Reading the interface of a minibinder against a Streptomyces DUF4240 protein

A tryptophan is the most distinctive residue at this site on the Streptomyces DUF4240 domain-containing protein, offering both a broad aromatic face and a hydrogen bond donor. The binder is a 68-residue helical miniprotein. All structures and outcomes here are computed predictions, not laboratory measurements.

Target sequence: MGPDHIPDWFWEVLKATRPRLSALELWLESQPREVLEAFALAYESAADSLADFSEGVSVDGDVWSEDSTEDLCMWVVGQGCGLWSSVIAGEVQLEEAAQMYLGRARLLPDCVVPWDEDVSNPEHRGYQSPWTIVQGIYRTRFAEELHERFGVPEEVARPGR

Starting binder: SKSPKEIVLEAILAFFEKIKFDEDFDKLLPQAINLKIALAEDKVSPEEALKQLNEIIKEYERQDKARN

Predicted structure:
């Protein structure tokens, strides 16, 4: 699904709940299976539109792995339509987004509030994101993995990040 | 130049920003989100959406007053 098929409600949910993963979790838990699936598909589609992950983003002269490039793109989607649209349009380079993701562009990211800094729920520390939250809810409610339903990427644990 | 729909969408967004950092109002946030989505998809009129938003705000005000 192309970028022009990302539904407006997807971005509105992220905007309304960011940066609180617990707020997003509360909304997602109240939704039927079909909405959880649509949310995950929109998320994946938005991330896929940002880059060819196999070509890797070049950051400080190092070409990132496919998995690391995907993680960056998932992070960009989670920041909302504004940053996502800027990267799509070429107004923000993916390498610039990577610097924000790494915390190195602190002078600019004062306006970017990362999900992992939700001070109201410290259990979301580490590698929790809107992407991992929807996968966890789906697994818990339906005893099924999203990737088994329609090819959504596997949940990825990153214990050193 | 803003349409009634756009005005009400902006009002709902302003309400999101007001409550989303305060866990005491977490139960109101899904209602406001669902209302914004319904309006954006034209499942409710702007007039009906404003009425529903005002009910959510009244509940917010009741809860806010009760905790103070």
């Amino acid at each position: 699904m192309g970028p022009d098929h990302i539904p407006d409600w997807f971005w509105e949910v992220l905007k309304a709940t960011r940066p609180r993963l617990s707020a997003l979790e509360l909304w997602l838990e109240s939704q039927p299976r079909e909405v959880l699936e649509a949310f995950a598909l929109a998320y994946e589609s938005a991330a896929d539109s940002l880059a060819d992950f196999s070509e890797g983003v070049s950051v400080d002269g190092d070409v990132w792995s496919e998995d690391s490039t995907e993680d960056l793109c998932m992070w960009v989607v989670g920041q909302g339509c504004g940053l996502w649209s800027s990267v799509i349009a070429g107004e923000v380079q993916l390498e610039e987004a990577a610097q924000m993701y790494l915390g190195r562009a602190r002078l600019l990211p004062d306006c970017v509030v990362p999900w992992d800094e939700d001070v109201s729920n410290p259990e979301h520390r580490g590698y929790q994101s809107p992407w991992t939250i929807v996968q966890g809810i789906y697994r818990t409610r339906f005893a099924e993995e999203l990737h088994e339903r329609f090819g959504v990427p596997e949940e990825v644990a990153r214990p050193g990040r | 130049s803003k349409s009634p729909k756009e005005i009400v969408l902006e009002a709902i967004l302003a309400f999101f920003e007001k409550i989303k950092f305060d866990e005491d109002f977490d139960k109101l946030l899904p209602q406001a989100i669902n209302l914004k989505i319904a309006l954006a998809e034209d499942k409710v009129s702007p007039e009906e959406a404003l009425k529903q938003l005002n009910e959510i705000i009244k509940e917010y005000e009741r809860q806010d007053k009760a905790r103070n």

From the binder's first helix, Leu13 meets target Lys15, Phe16 meets target Ala16, and Lys20 hydrogen bonds to the target loop spanning Arg18 to Arg20. On the second helix, Pro30, Ile33 and Asn34 surround target Trp27, Ile37 rests against target Trp9, and Asp26 and Lys36 form salt bridges with target Arg20 and Glu12, respectively. Each variant is made from and compared with the best design so far, called the reference.

Changing binder Asn34 to Thr and Glu41 to Phe comes out behind in the prediction. Asn34 hydrogen bonds to target Trp27, while Glu41 only grazes target Trp9. Threonine may be poorly shaped to keep that bond, but the variant has no reliable modelled placement to show it.

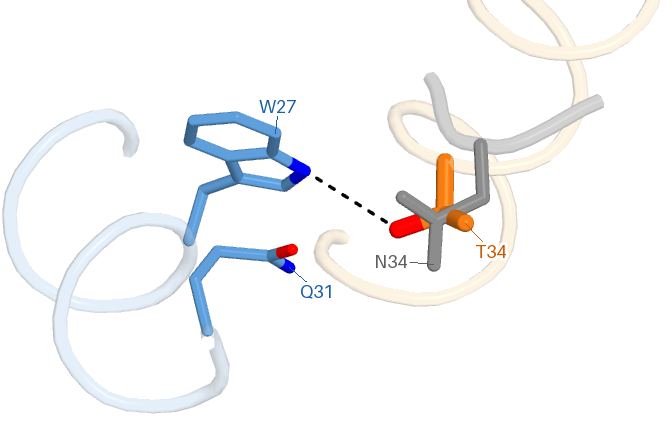
Binder Asn34 to Thr near target Trp27 and Gln31, with the old side chain gray, the new one orange and target residues blue. Dashes in these pictures mark polar contacts in a single prediction; the discussion ignores those that don't recur across predictions.

Asp22 to Leu with Glu23 to Gln, in the binder's loop, also comes out behind. In the reference, Asp22 skims target Arg20 and Glu23 hydrogen bonds to target Ser120. Removing negative charge near an arginine could be costly, though the new contacts are too uncertain to read.

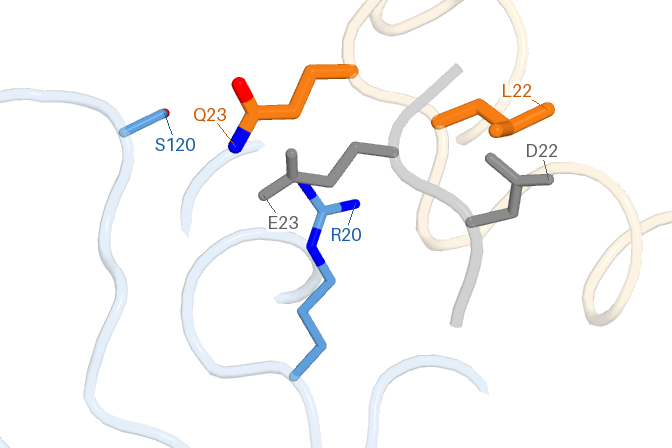
Binder Asp22 to Leu and Glu23 to Gln, with target Arg20 and Ser120.

Phe16 to Trp with Asn34 to Ser comes out about level, so neither is kept. The indole retains contact with target Ala16, hydrogen bonds to its backbone and reaches target Glu12. The serine bonds to target Trp27 and Gln31. These added contacts bring no net gain.

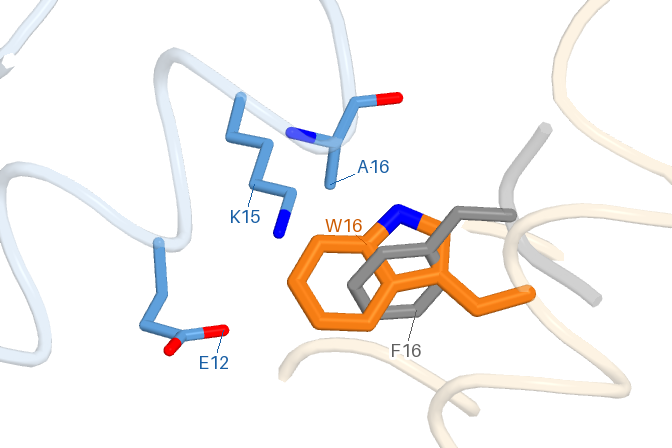
Binder Phe16 to Trp beside target Glu12, Lys15 and Ala16.

With Lys27 to Glu and Glu41 to Arg, the binder falls far behind in the prediction. Binder Lys27 has no lasting target contact and Glu41 hardly reaches target Trp9. Both edits reverse a charge and the variant cannot be placed reliably, but the contacts do not explain why.

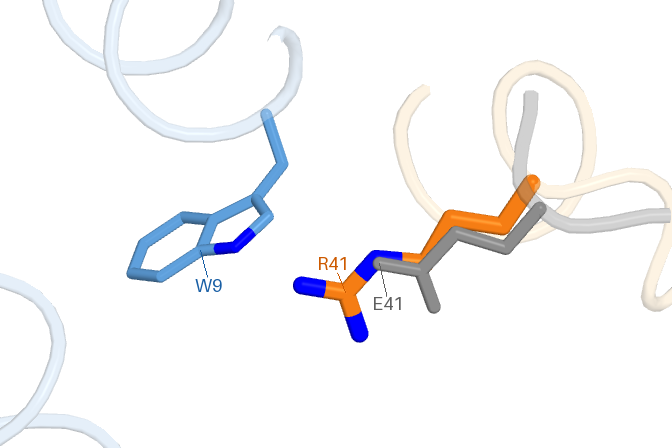
Binder Glu41 to Arg near target Trp9.

Lys20 to Trp plus Ile33 to Tyr comes out far behind. Lys20 donates a hydrogen bond to the backbone of target Arg18, and Ile33 nestles against target Ala16 and Trp27. Bulky rings could disrupt either fit, and no dependable binding geometry emerges to separate their effects.

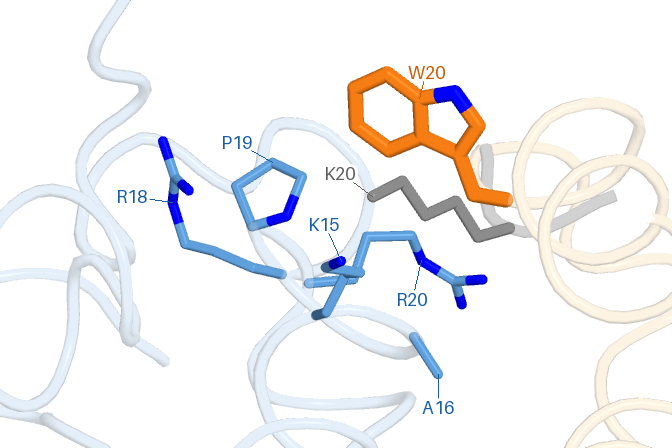
Binder Lys20 to Trp, laid onto the reference pose, near target Ala16, Arg18 and Arg20.

Pairing Lys20 to Ala with Glu41 to Asp also lands far behind. Alanine has no side-chain donor for the backbone of target Arg18, a plausible reason the modelled complex becomes uncertain. Still, every variant that alters binder Glu41, near target Trp9, trails, so that edit may contribute.

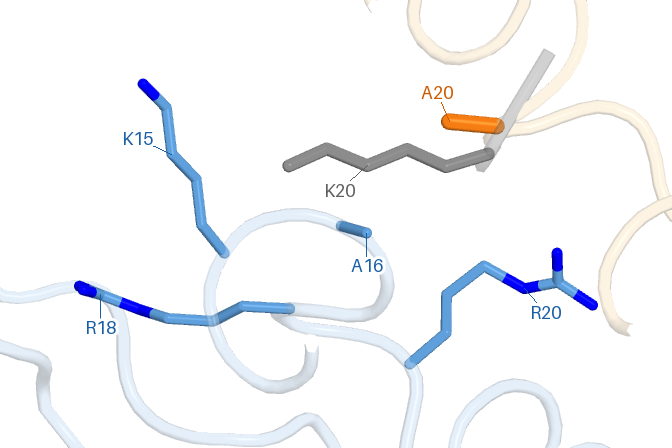
Binder Lys20 to Ala near target Lys15, Ala16, Arg18 and Arg20.

Phe16 to Val with Asn34 to Gln finishes about even, leaving the reference unchanged. Valine still covers target Ala16, glutamine bonds to target Trp27 and Gln31, and binder Ile37 gains contact with target Val13 and Trp27. Binder position 16 apparently does not need a ring.

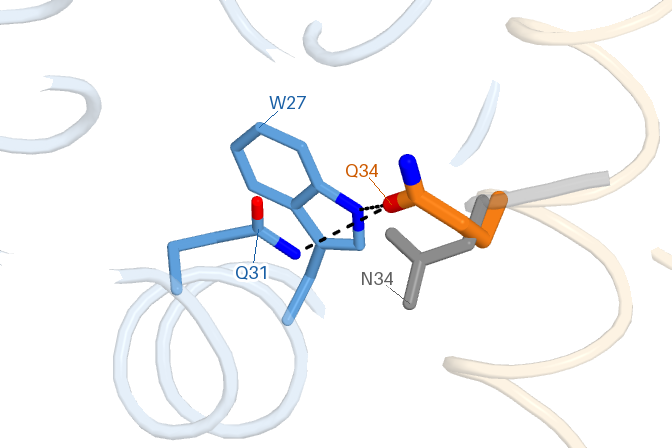
Binder Asn34 to Gln with target Trp27 and Gln31.

The prediction puts Glu17 to Phe with Glu23 to His behind. Glu17 has no persistent partner, whereas Glu23 bonds to target Ser120. The variant's placement is unresolved, so lost negative charge and an exposed hydrophobic ring are only possible explanations.

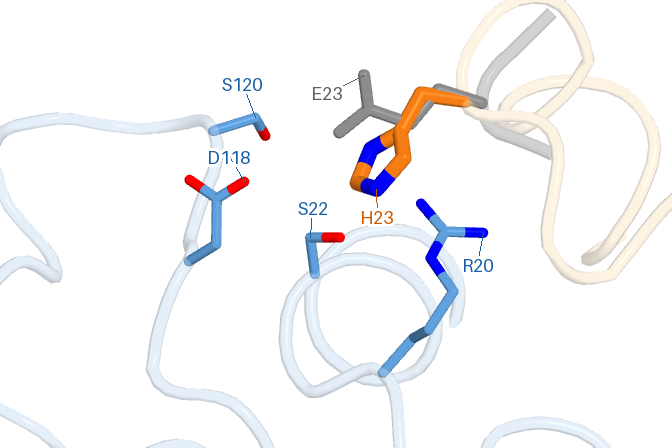
Binder Glu23 to His near target Arg20, Ser22, Asp118 and Ser120.

Phe16 to Tyr and Glu17 to Tyr together come out far behind. Phe16 lies against target Ala16, but where the tyrosines would sit is unclear. Since tryptophan is tolerated at binder position 16, size alone is an unlikely cause. The added hydroxyl or another aromatic replacement of Glu17 may be responsible.

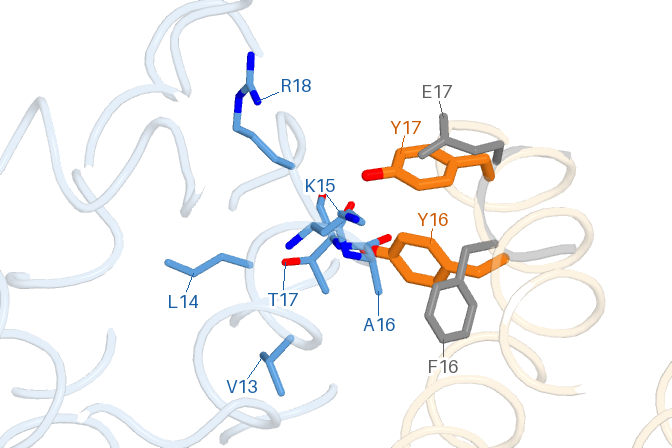
Binder Phe16 to Tyr and Glu17 to Tyr, laid onto the reference pose, beside target Val13 through Arg18.

Combining Glu23 to Trp with Asn34 to Phe leaves the design far behind. The original side chains hydrogen bond to target Ser120 and Trp27, respectively. Phenylalanine cannot replace the bond to Trp27, which may matter, although the variant yields no trustworthy arrangement to inspect.

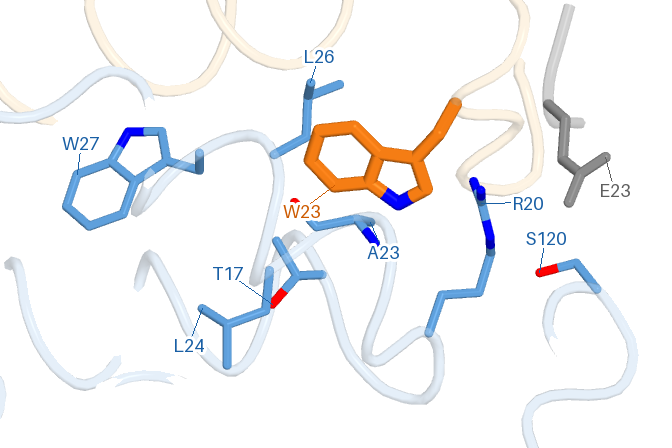
Binder Glu23 to Trp, laid onto the reference pose, with target Arg20, Leu26, Trp27 and Ser120.

Phe16 to Ile with Glu23 to Pro comes out far ahead in the prediction, and both edits enter the reference. Isoleucine keeps the contact with target Ala16. Proline gives up the bond to target Ser120 and only brushes target Arg20, so these contacts hardly explain the gain. Proline may stiffen the binder's loop, and isoleucine may fit the small alanine more neatly, but neither edit is tested alone.

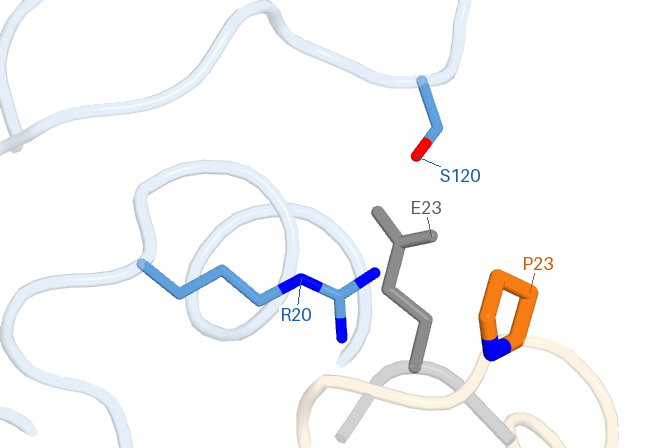
Binder Glu23 to Pro with target Arg20 and Ser120.

Against this new reference, Asp26 to Glu with Asn34 to Trp comes out far behind. Here Asp26 leans on target Leu26, and glutamate trades that for a salt bridge to target Arg20. Asn34 now bonds to target Trp27 and Gln31, while tryptophan presses against both but bonds only to Gln31. The lost Trp27 bond or the added bulk may outweigh the salt bridge.

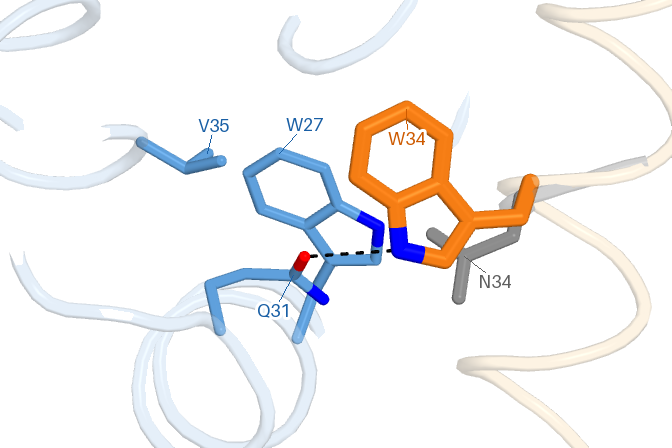
Binder Asn34 to Trp near target Trp27, Gln31 and Val35.

Lys20 to Asn with Ile37 to Met drops far behind. Asparagine may be too short to reach the backbone of target Arg18, and flexible methionine may fit target Trp9 and Trp27 less snugly than isoleucine. Both are inferences, since the variant has no well-defined position on the target.

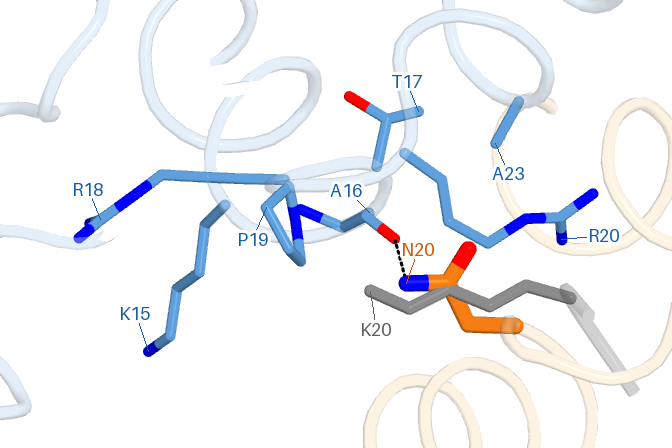
Binder Lys20 to Asn beside target Lys15 through Arg20.

Leu13 to Gln with Lys20 to Arg comes out ahead, and both are carried forward. Leu13 by now only skims target Lys15, and glutamine is similarly peripheral near target Glu12 and Lys15. Binder Arg20 preserves the lysine's hydrogen bonds, adds one to the backbone of target Lys15 and lies against target Ala16. Its guanidinium group can span several carbonyls, a plausible source of the gain, though the glutamine's share is unknown. Binder Lys36 also ends up near the similarly charged target Lys15.

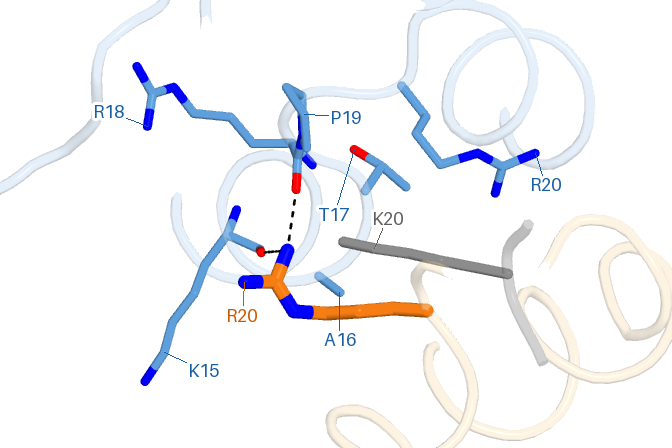
Binder Lys20 to Arg beside target Lys15 through Arg20.

Phe21 to Leu, on its own, comes out ahead and joins the reference. The phenyl ring rests on target Pro19, whereas leucine makes only glancing contact with target Arg18, Pro19 and Arg20. The close approach of binder Lys36 to target Lys15 disappears. The gain belongs to this edit, perhaps because a smaller side chain lets the binder settle more comfortably.

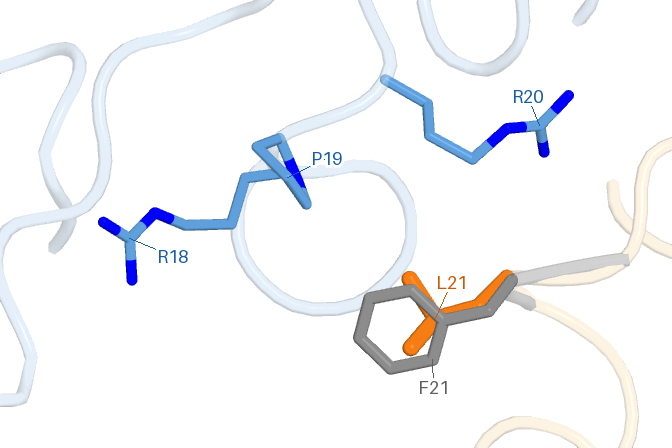
Binder Phe21 to Leu with target Arg18, Pro19 and Arg20.

The single edit Asp26 to Leu comes out behind. In this reference, the aspartate forms a salt bridge with target Arg20 and touches target Leu26. Leucine contacts target Ser22, Ala23 and Leu26 but loses the bridge, and binder Pro23 stops resting against target Arg20. Charge pairing seems worth more here than extra nonpolar contact.

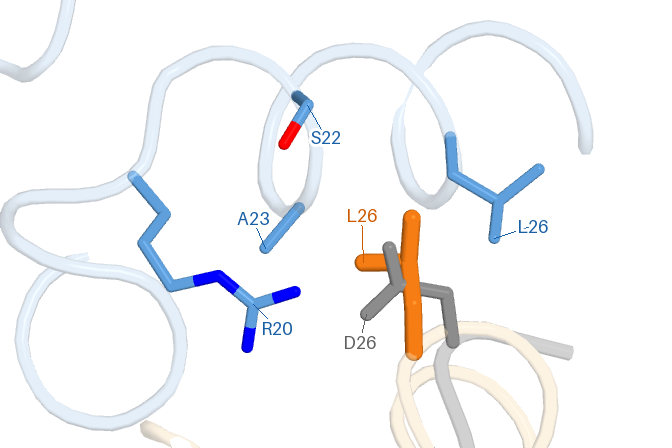
Binder Asp26 to Leu near target Arg20, Ser22, Ala23 and Leu26.

Leu29 to Thr with Asn34 to Ser ends up far behind in the prediction. Leu29 lightly touches target Ala16 and Ala23, while threonine reaches only Ala23, and binder Pro23 again loses its packing against target Arg20. Serine keeps the bonds to target Trp27 and Gln31 and is tolerated in an earlier pairing. Suspicion therefore leans toward threonine, a poorer helix former than leucine, but its effect is not isolated.

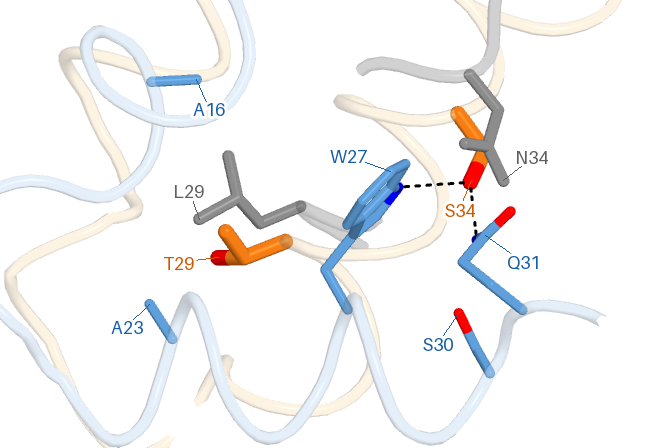
Binder Leu29 to Thr and Asn34 to Ser, with target Ala16, Ala23, Trp27 and Gln31.

The best design overall carries Leu13 to Gln, Phe16 to Ile, Lys20 to Arg, Phe21 to Leu and Glu23 to Pro. It comes out far ahead of the start, with a confidently predicted interface.

Final binder: SKSPKEIVLEAIQAFIEKIRLDPDFDKLLPQAINLKIALAEDKVSPEEALKQLNEIIKEYERQDKARN

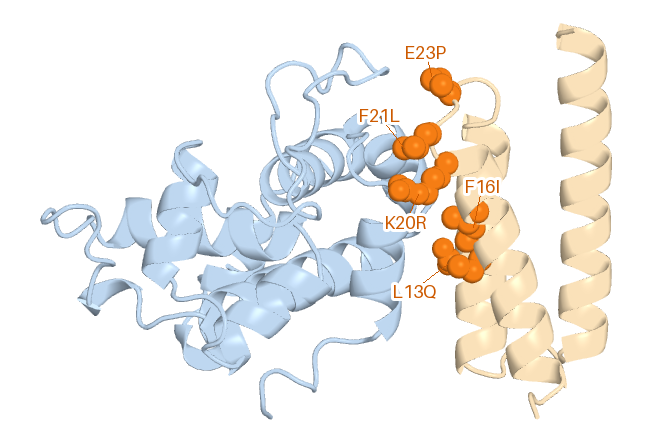
The whole final complex, with the target pale blue, the binder pale orange and side chains that differ from the start as orange spheres.

The predictions favor compact nonpolar side chains over the target's Ala16, Trp27 and Trp9, supplied by binder Ile16, Pro30, Ile33 and Ile37. Around them, binder position 20 wants a long hydrogen bond donor for the target backbone, with arginine in the best design. Position 34 suits a modest polar side chain that bonds to target Trp27 and Gln31, while binder Asp26 and Lys36 pair with target Arg20 and Glu12. In the binder's loop, leucine is favored over phenylalanine at 21, and proline at 23 does well alongside Ile16.

The predictions argue against making binder position 26 nonpolar. With less certainty, because the edits come in pairs, they also disfavor short or aromatic residues at 20, aromatics at 17, 33 or 34, and assuming that lightly engaged residues such as binder Leu29 and Glu41 are free to change.